The target, a peptidoglycan binding domain-containing protein from Jannaschia, poses a problem of mixed chemistry. Its largely helical site sets nonpolar side chains beside polar and charged ones, so a binder must cover greasy surface without stranding groups that need water or a hydrogen-bond partner.

Target sequence: MRRGLIALACVASPALAQDQVPPPDYFVTSAMETSTAQILAVNCATISINPGAMSRASEIVLDQLEQDGFTPENLVTRMADPSDAIGALQDAFLSKHGLADGATEDLVCAAAAREIEEGTGIGALLLEVGE

Starting antibody Fv: VH: EVQLVQSGAEVKKPGESLKISCRGSGYTFTKYLIGWVRQMPGKGLEWMGIINPDESDTRYSPSFQGQVTISADKSINTAYLQWSSLKASDTAMYYCARVVRRGIFGNIDLDYWGQGTLVTVSS VL: DIQMTQSPSSLSASVGDRVTITCRASQSILNYLNWYQQKPGKTPKLLIYAASKLQSGVPSRFSGSGSGTDFTLTISSLQPEDFATYYCQQGFWFYPFSFGQGTKVEIK

The predicted pose of the binder on its target:
């Protein structure tokens, strides 16, 4: 009787690292837009977040994520890393507004005002306040 | 009160197996990820990996992929970090921490930490 | 992986000094940057999340700033209890939450 001391050790590769789902374009875009809007509002005193617009944008993305099989709990482990894609959109935003080499409040406020005027996804999340 | 309580210090020899634990309380355990962080003596913090305790799916830092196993038992609100064969270079403090996402697009940070488990591996 | 580089590795300062620690990411991480304090022999503690938001219970002398690749932690008036090592950590969604190497603050 021989046992099996020996594991079957096959060198077969276990699938410890499961393939992750590519980040949907709508998710990458909305992640960049919401983060950028918040940065603009913190760095410009005449700009604030539109809380209704932010809430509606979040609800739309959550509904689509659910249809695509994502939950708030499984996003980080099941969606492939969107960081490079989000970063590319952020870099394009900085380039569009001349912010890559450092930004004064005046430049940040001008960027926010331009986004609002153009009706961009970022601009839709912002309100002008004060004078 | 959110608490993460880790198992006690371990003294092991090279080649031995080990499983250390992190029990969460004061919150809904399955609604947060648990992360594991290594700190080698006199060194900085290194992220090892995370687990979703509800579904037991994991994500490892590349440096730790295949080196350790992260698991969880949600019935007892506990996450685990496990080695099949310890090396002297595994001597370190090991922390578990609760992973917080600040909104669906928000920052991810480690807001509550366990007290740490010191693992000493020596001949 | 996104590498986080802290500067300086260590510093000495007097009580009351303004202390500044910097952290640079190898690529843009927007505002997804966190700061932790670890006192000698103690567990790390979250100070600042999302670059500039102060965690509950953290004294107002701590502040954070920056976005993109360059971030700063400031202690406006150093106190004796601030003797610790400070770590930045990128919380950029989905990828390993890499830490900076740490900055040790010693009080003269």
């Amino acid at each position: 009787m021989r046992r099996g001391l020996i594991a079957l050790a096959c060198v077969a590769s276990p699938a410890l690292a499961q393939d992750q789902v590519p980040p949907p374009d709508y998710f990458v875009t909305s992640a960049m837009e919401t983060s950028t809007a918040q940065i603009l509002a913190v760095n410009c005193a005449t700009i604030s977040i539109n809380p209704g617009a932010m809430s509606r944008a979040s609800e739309i993305v959550l509904d689509q994520l659910e249809q695509d099989g994502f939950t708030p709990e499984n996003l980080v482990t099941r969606m492939a890393d969107p960081s490079d894609a989000i970063g590319a959109l952020q870099d394009a935003f900085l380039s569009k507004h001349g912010l890559a080499d450092g930004a004064t409040e005046d430049l940040v406020c001008a960027a926010a005002a331009r986004e609002i005027e153009e009706g961009t996804g970022i601009g839709a999340l912002l309100l002008e306040v004060g004078e | 009160e959110v608490q993460l309580v880790q198992s006690g210090a371990e003294v092991k020899k090279p080649g031995e197996s080990l499983k250390i634990s992190c029990r969460g309380s004061g919150y809904t355990f399955t609604k947060y990820l648990i992360g594991w962080v290594r700190q080698m003596p006199g060194k900085g913090l290194e992220w090892m990996g995370i687990i979703n305790p509800d579904e037991s799916d994991t994500r490892y830092s590349p440096s730790f992929q295949g080196q350790v196993t992260i698991s969880a038992d949600k019935s007892i609100n506990t996450a685990y970090l496990q080695w099949s064969s310890l090396k002297a270079s595994d001597t370190a403090m090991y922390y578990c921490a609760r992973v917080v996402r600040r909104g669906i697009f928000g920052n991810i940070d480690l807001d509550y930490w366990g007290q740490g488990t010191l693992v000493t591996v020596s001949s | 992986d996104i590498q986080m580089t802290q500067s300086p590795s260590s510093l000495s300062a007097s009580v009351g000094d303004r202390v500044t620690i910097t952290c640079r990411a190898s690529q843009s991480i927007l505002n997804y940057l966190n700061w932790y304090q670890q006192k000698p022999g103690k567990t790390p503690k979250l100070l600042i999340y999302a670059a500039s938001k102060l965690q509950s219970g953290v004294p107002s002398r701590f502040s954070g700033s920056g976005s993109g690749t360059d971030f700063t932690l400031t202690i406006s008036s150093l106190q004796p209890e601030d003797f610790a090592t400070y770590y930045c950590q990128q919380g950029f969604w989905f990828y390993p939450f890499s830490f900076g190497q740490g900055t040790k603050v010693e009080i003269k």

Residues are numbered sequentially along each chain, not by an antibody scheme. All structures here, and the binding outcomes drawn from them, are computed rather than measured.

Initially, heavy-chain F105 and light-chain W93 and F94 gather around target F27, while heavy-chain E55 and D57 form salt bridges with target R78. Each design is made from and compared with the baseline, the best sequence so far.

The heavy-chain R59F design is predicted to underperform the baseline. In CDR-H2, the arginine donates a hydrogen bond to the backbone of target V76, which a phenylalanine side chain cannot do. That loss is a plausible cause, but the mutant cannot be placed reliably on the target.

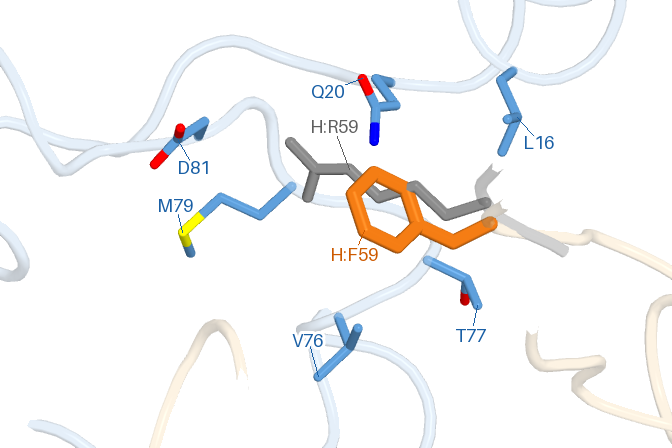
Heavy-chain R59F near target Q20, V76 and M79, with the old side chain gray, the new one orange and target residues blue. Only one of the repeated predictions is pictured each time, with dashes for its possible hydrogen bonds; the text follows the consensus of the predictions, so the two can differ.

The light-chain Y95N mutation seems to do nothing to predicted binding. The CDR-L3 tyrosine has no consistent target contact, and asparagine only grazes target D81. The baseline stands.

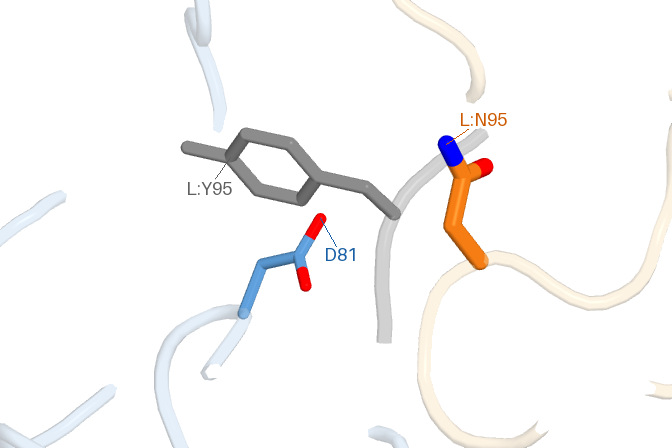
Light-chain Y95N beside target D81.

For light-chain S28Y, the computed verdict is that the change is inconsequential. Neither residue at this CDR-L1 position holds a contact with the target. Elsewhere, heavy-chain T58 gains a hydrogen bond to target Q18 and heavy-chain F105 loses its packing against target T34. The mutation is not kept.

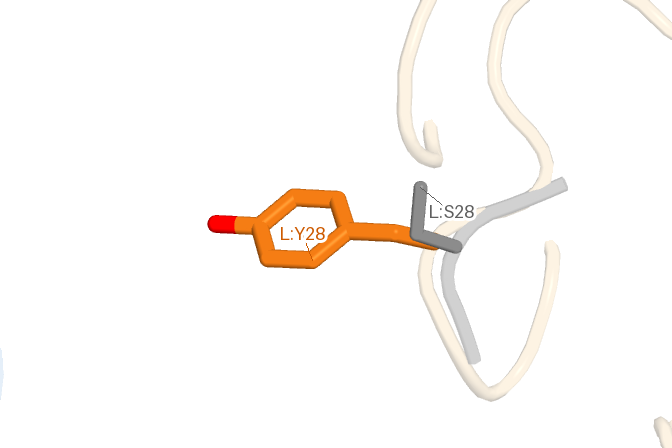
Light-chain S28Y, with the old binder laid onto the new pose and no target residue near enough to draw.

What light-chain Y95M does to predicted binding is improve it, and this design becomes the baseline. Methionine only brushes target D81, as asparagine did without benefit, so the contacts do not explain the gain.

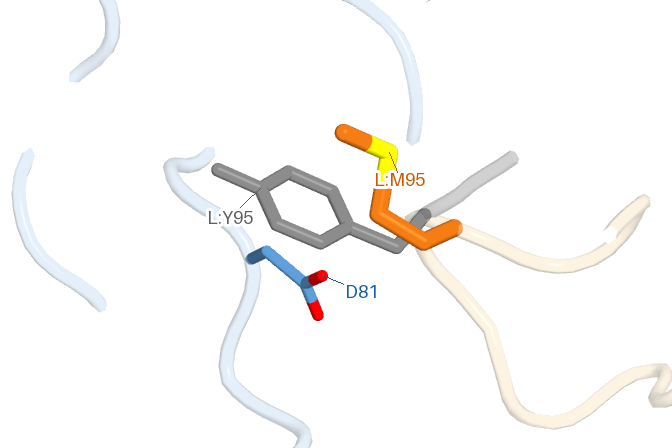
Light-chain Y95M beside target D81.

The heavy-chain I104L design is expected to bind about as well as the baseline. Isoleucine in CDR-H3 rests against target L62 and L65, and leucine also reaches V61. Among other shifts, heavy-chain F105 loses that same valine, suggesting that packing is mostly redistributed. Isoleucine stays.

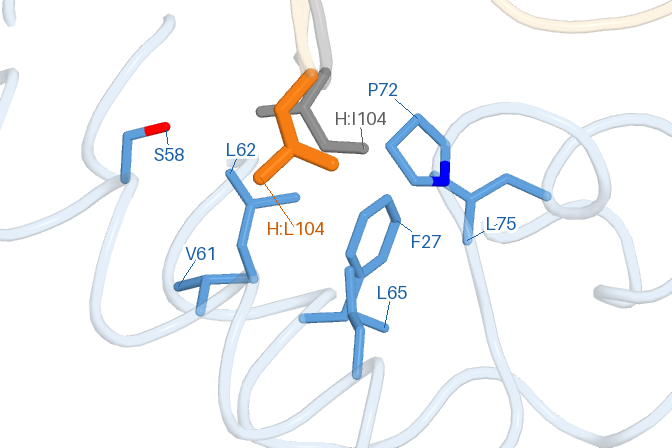
Heavy-chain I104L among target V61, L62 and L65.

For heavy-chain I50V, D57G and I104L combined with light-chain Y32L, the prediction is better binding. Heavy-chain L104 again adds target V61 as heavy-chain F105 loses it, and heavy-chain R101 gains packing against target P72. The other mutations shed contacts. In CDR-H2, V50 only skims target V76 and T77, and G57 gives up the aspartate's hydrogen bond to target T77 and salt bridge with R78. Light-chain L32 loses the tyrosine's hydrogen bond to target S35. Those polar contacts may scarcely repay the cost of displacing water, but no single mutation can be credited. All four enter the baseline.

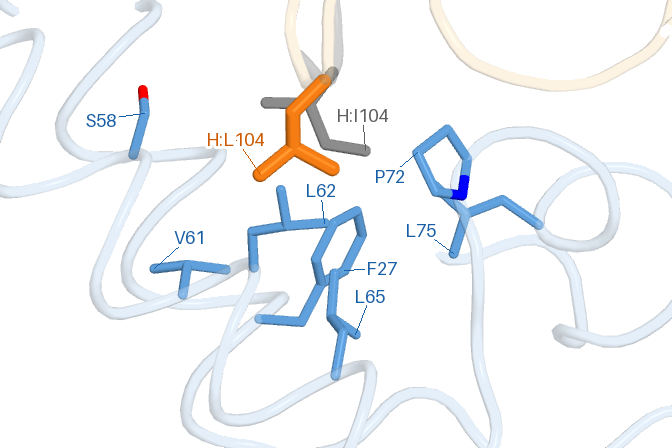
Heavy-chain I104L, one of the four mutations, with target V61, L62 and L65.

The heavy-chain L33R design underperforms the baseline by a wide computed margin. The CDR-H1 leucine lies against target V76, whereas the arginine hydrogen-bonds to the backbone of target A100 in a different binding pose. A long, charged side chain probably fits poorly against the nonpolar valine.

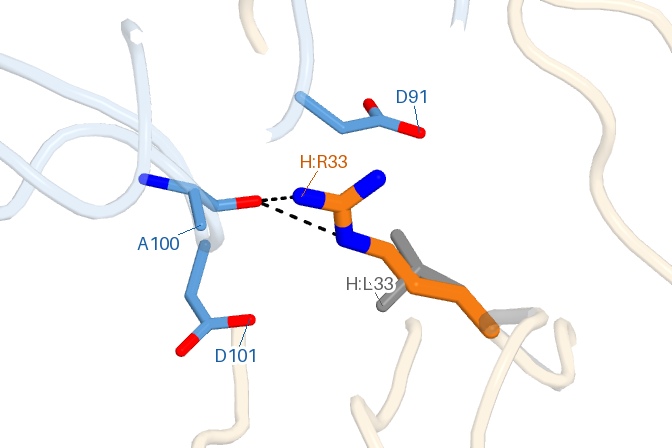
Heavy-chain L33R near target D91, A100 and D101, with the old binder laid onto the new pose.

Heavy-chain R59F, repeated on the present baseline, seems to hurt predicted binding severely. Here arginine hydrogen-bonds to target Q20 and to the backbone of V76 and M79. Phenylalanine instead packs against target Q18, Q20, V76 and T77, and the backbone of heavy-chain Y60 gains a hydrogen bond to Q18. These contacts apparently cannot replace the arginine's bonds.

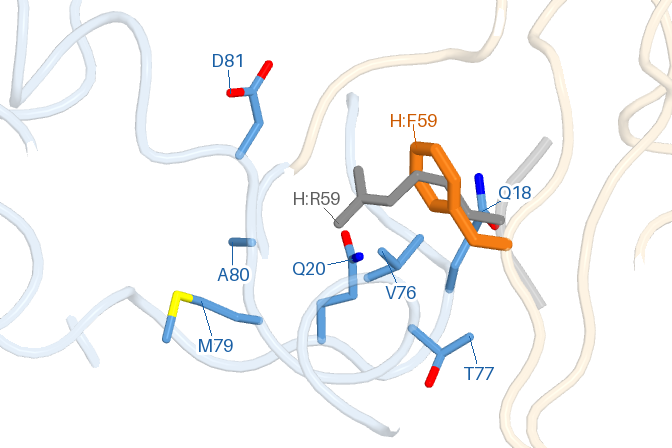
Heavy-chain R59F with target Q18, Q20, V76, T77 and M79.

For heavy-chain F105W, the computed verdict is favorable, and the mutation joins the baseline. Both CDR-H3 rings lie against target F27, S30, A31 and T34. Since the partners are unchanged, the larger indole may simply cover this helical face more completely.

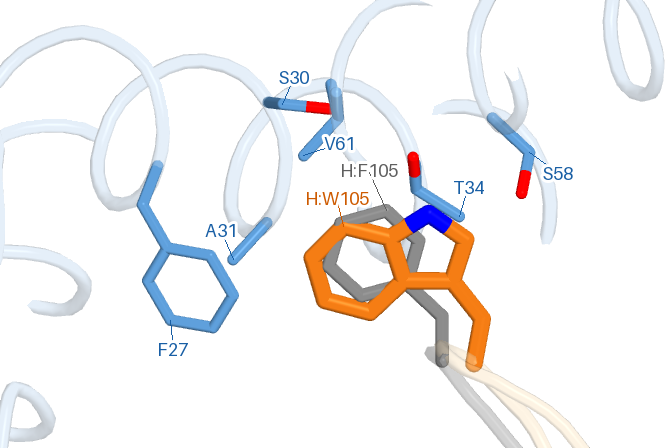
Heavy-chain F105W against target F27, S30, A31 and T34.

What heavy-chain G57V and R101T with light-chain L30S and F94L do to modelled binding is reduce it sharply. Heavy-chain V57 gains packing against target T77, but heavy-chain T101 hardly reaches P72, where arginine rested. Light-chain S30 keeps target S35 and hydrogen-bonds to Q38 but loses I39. Light-chain L94 keeps target F27 while trading P82 and I86 for L75, V76 and M79. The pose shifts, and light-chain W93 leaves target T34 and S35. Shrinking several packing side chains at once may unseat the binder.

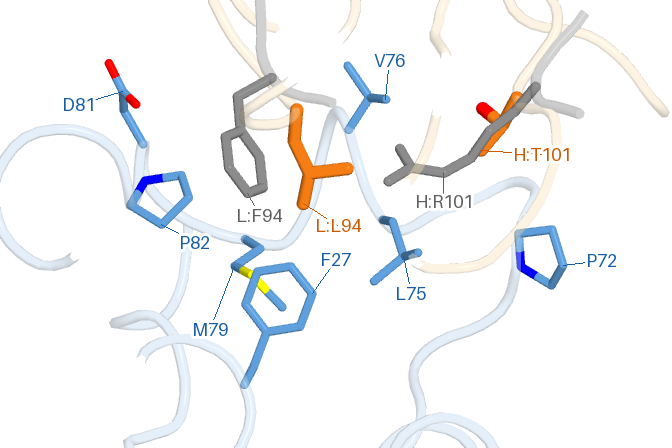
Light-chain F94L and heavy-chain R101T with target F27, P72, L75, V76, M79 and P82.

A design with heavy-chain G57D, R101L and L104I plus light-chain M95Y is predicted to bind far less avidly than the baseline. Heavy-chain D57 recovers its salt bridge with target R78, heavy-chain I104 exchanges target V61 for L65 and L75, and light-chain Y95 meets target S83. However, heavy-chain L101 only grazes target P72, heavy-chain R59 loses its bond to the target M79 backbone, and light-chain W93 leaves target A31 and T34. The three reversions cannot be separated from the loss of the arginine, but the restored salt bridge does not rescue the set.

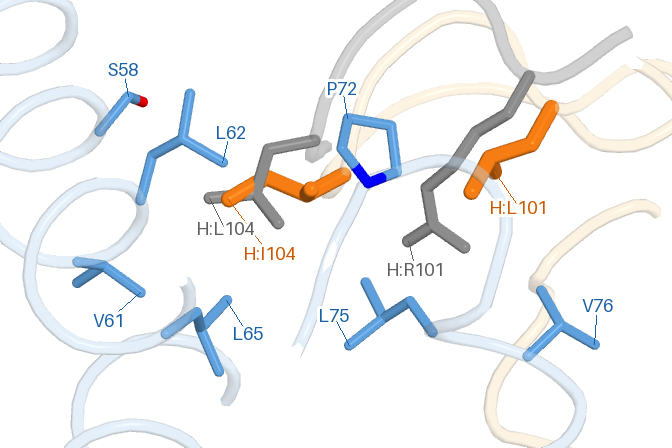
Heavy-chain L104I and R101L with target V61, L62, L65, P72 and L75.

For heavy-chain N52M, G57S and T58L with light-chain L30T, the prediction is worse binding. In CDR-H2, previously marginal contacts firm up as M52 packs against target E73 and S57 hydrogen-bonds to target T77, while heavy-chain L58 stays peripheral. Light-chain T30 keeps target Q38 but loses S35 and I39, and heavy-chain E55 swaps its salt bridge with target R78 for a hydrogen bond to N74. The reduced light-chain packing may contribute, although it is not tested alone.

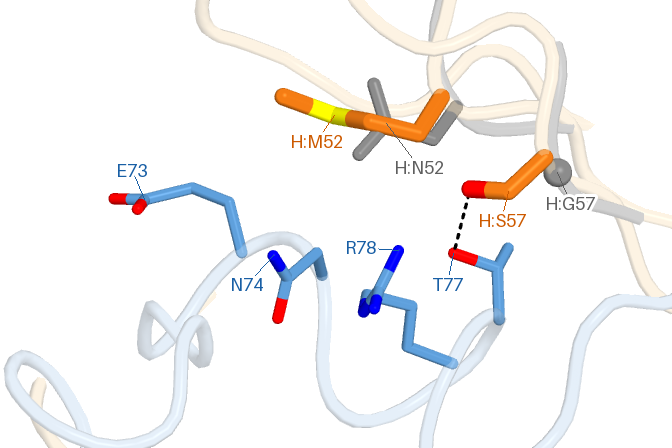
Heavy-chain N52M and G57S with target E73, N74, T77 and R78.

The light-chain S28W design is predicted to fall far short of the baseline. Serine makes only glancing contact with target I39, whereas tryptophan packs against target T36, I39, Q90 and L94. These added contacts do not explain the loss, and bulk alone is a doubtful cause, since tyrosine is tolerated here in the starting sequence.

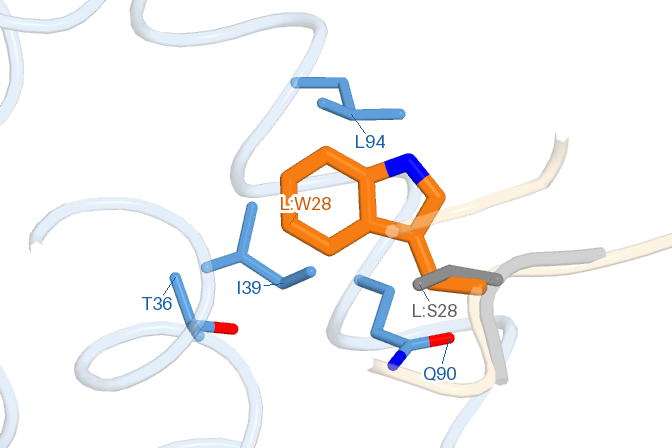
Light-chain S28W near target T36, I39, Q90 and L94, with the old binder laid onto the new pose.

The heavy-chain L33I mutation seems to leave predicted binding unchanged and is not kept. Leucine's packing against target V76 gives way to light contact with E73, V76 and T77, and heavy-chain E55 loses its salt bridge with target R78. Neither the snug fit nor that bridge appears essential.

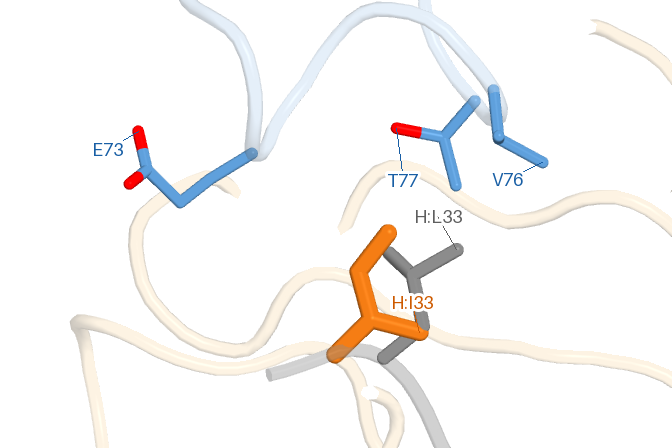
Heavy-chain L33I with target E73, V76 and T77.

For heavy-chain L33S and I51V with light-chain W93I and M95V, the computed verdict is strongly unfavorable. In the baseline, heavy-chain L33 covers target V76 and light-chain W93 covers target A31, T34 and S35, while the other two positions make little contact. Shrinking the two packing residues is a plausible cause, but the mutant complex is too uncertain to show what replaces their contacts.

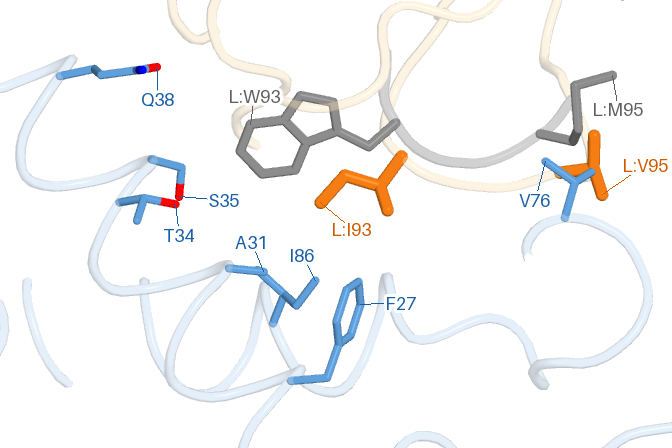
Light-chain W93I and M95V with target A31, T34, S35 and V76.

The best design overall carries heavy-chain I50V, D57G, I104L and F105W with light-chain Y32L and Y95M, and is predicted to bind far better than the starting Fv.

Final sequence: VH: EVQLVQSGAEVKKPGESLKISCRGSGYTFTKYLIGWVRQMPGKGLEWMGVINPDESGTRYSPSFQGQVTISADKSINTAYLQWSSLKASDTAMYYCARVVRRGLWGNIDLDYWGQGTLVTVSS VL: DIQMTQSPSSLSASVGDRVTITCRASQSILNLLNWYQQKPGKTPKLLIYAASKLQSGVPSRFSGSGSGTDFTLTISSLQPEDFATYYCQQGFWFMPFSFGQGTKVEIK

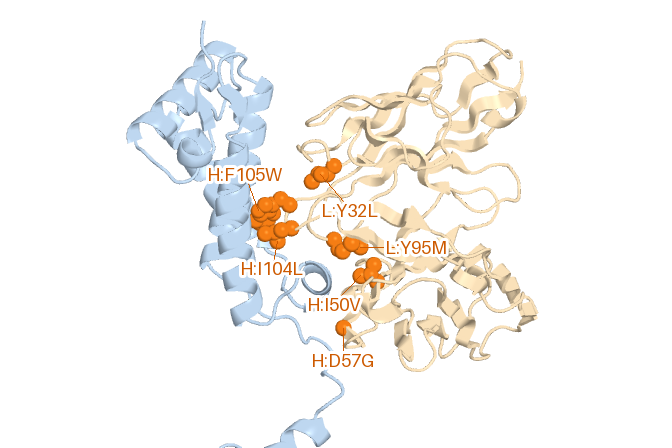
The final complex, with the target pale blue, the binder pale orange and side chains that differ from the start as orange spheres.

The predictions favor a binder that covers this target's helices with aromatic and aliphatic side chains. Tryptophan is preferred to phenylalanine at heavy-chain position 105, over target F27, S30, A31 and T34. Light-chain W93 extends the cover to target S35, and light-chain F94 to P82 and I86. Around these rings, light-chain L30 meets target Q38 and I39, heavy-chain L104 meets V61 and L62, and heavy-chain R101 lies against P72. Support for keeping that arginine and the three light-chain residues comes only from combined mutations.

Near target V76, the predictions favor leucine or isoleucine at heavy-chain position 33 and arginine at heavy-chain position 59, whose hydrogen bonds to the target backbone appear to matter more than the salt bridges to target R78. They also favor methionine at light-chain position 95, despite its slight contact. The changes to avoid are heavy-chain R59F and L33R, light-chain S28W, and shrinking several packing side chains together.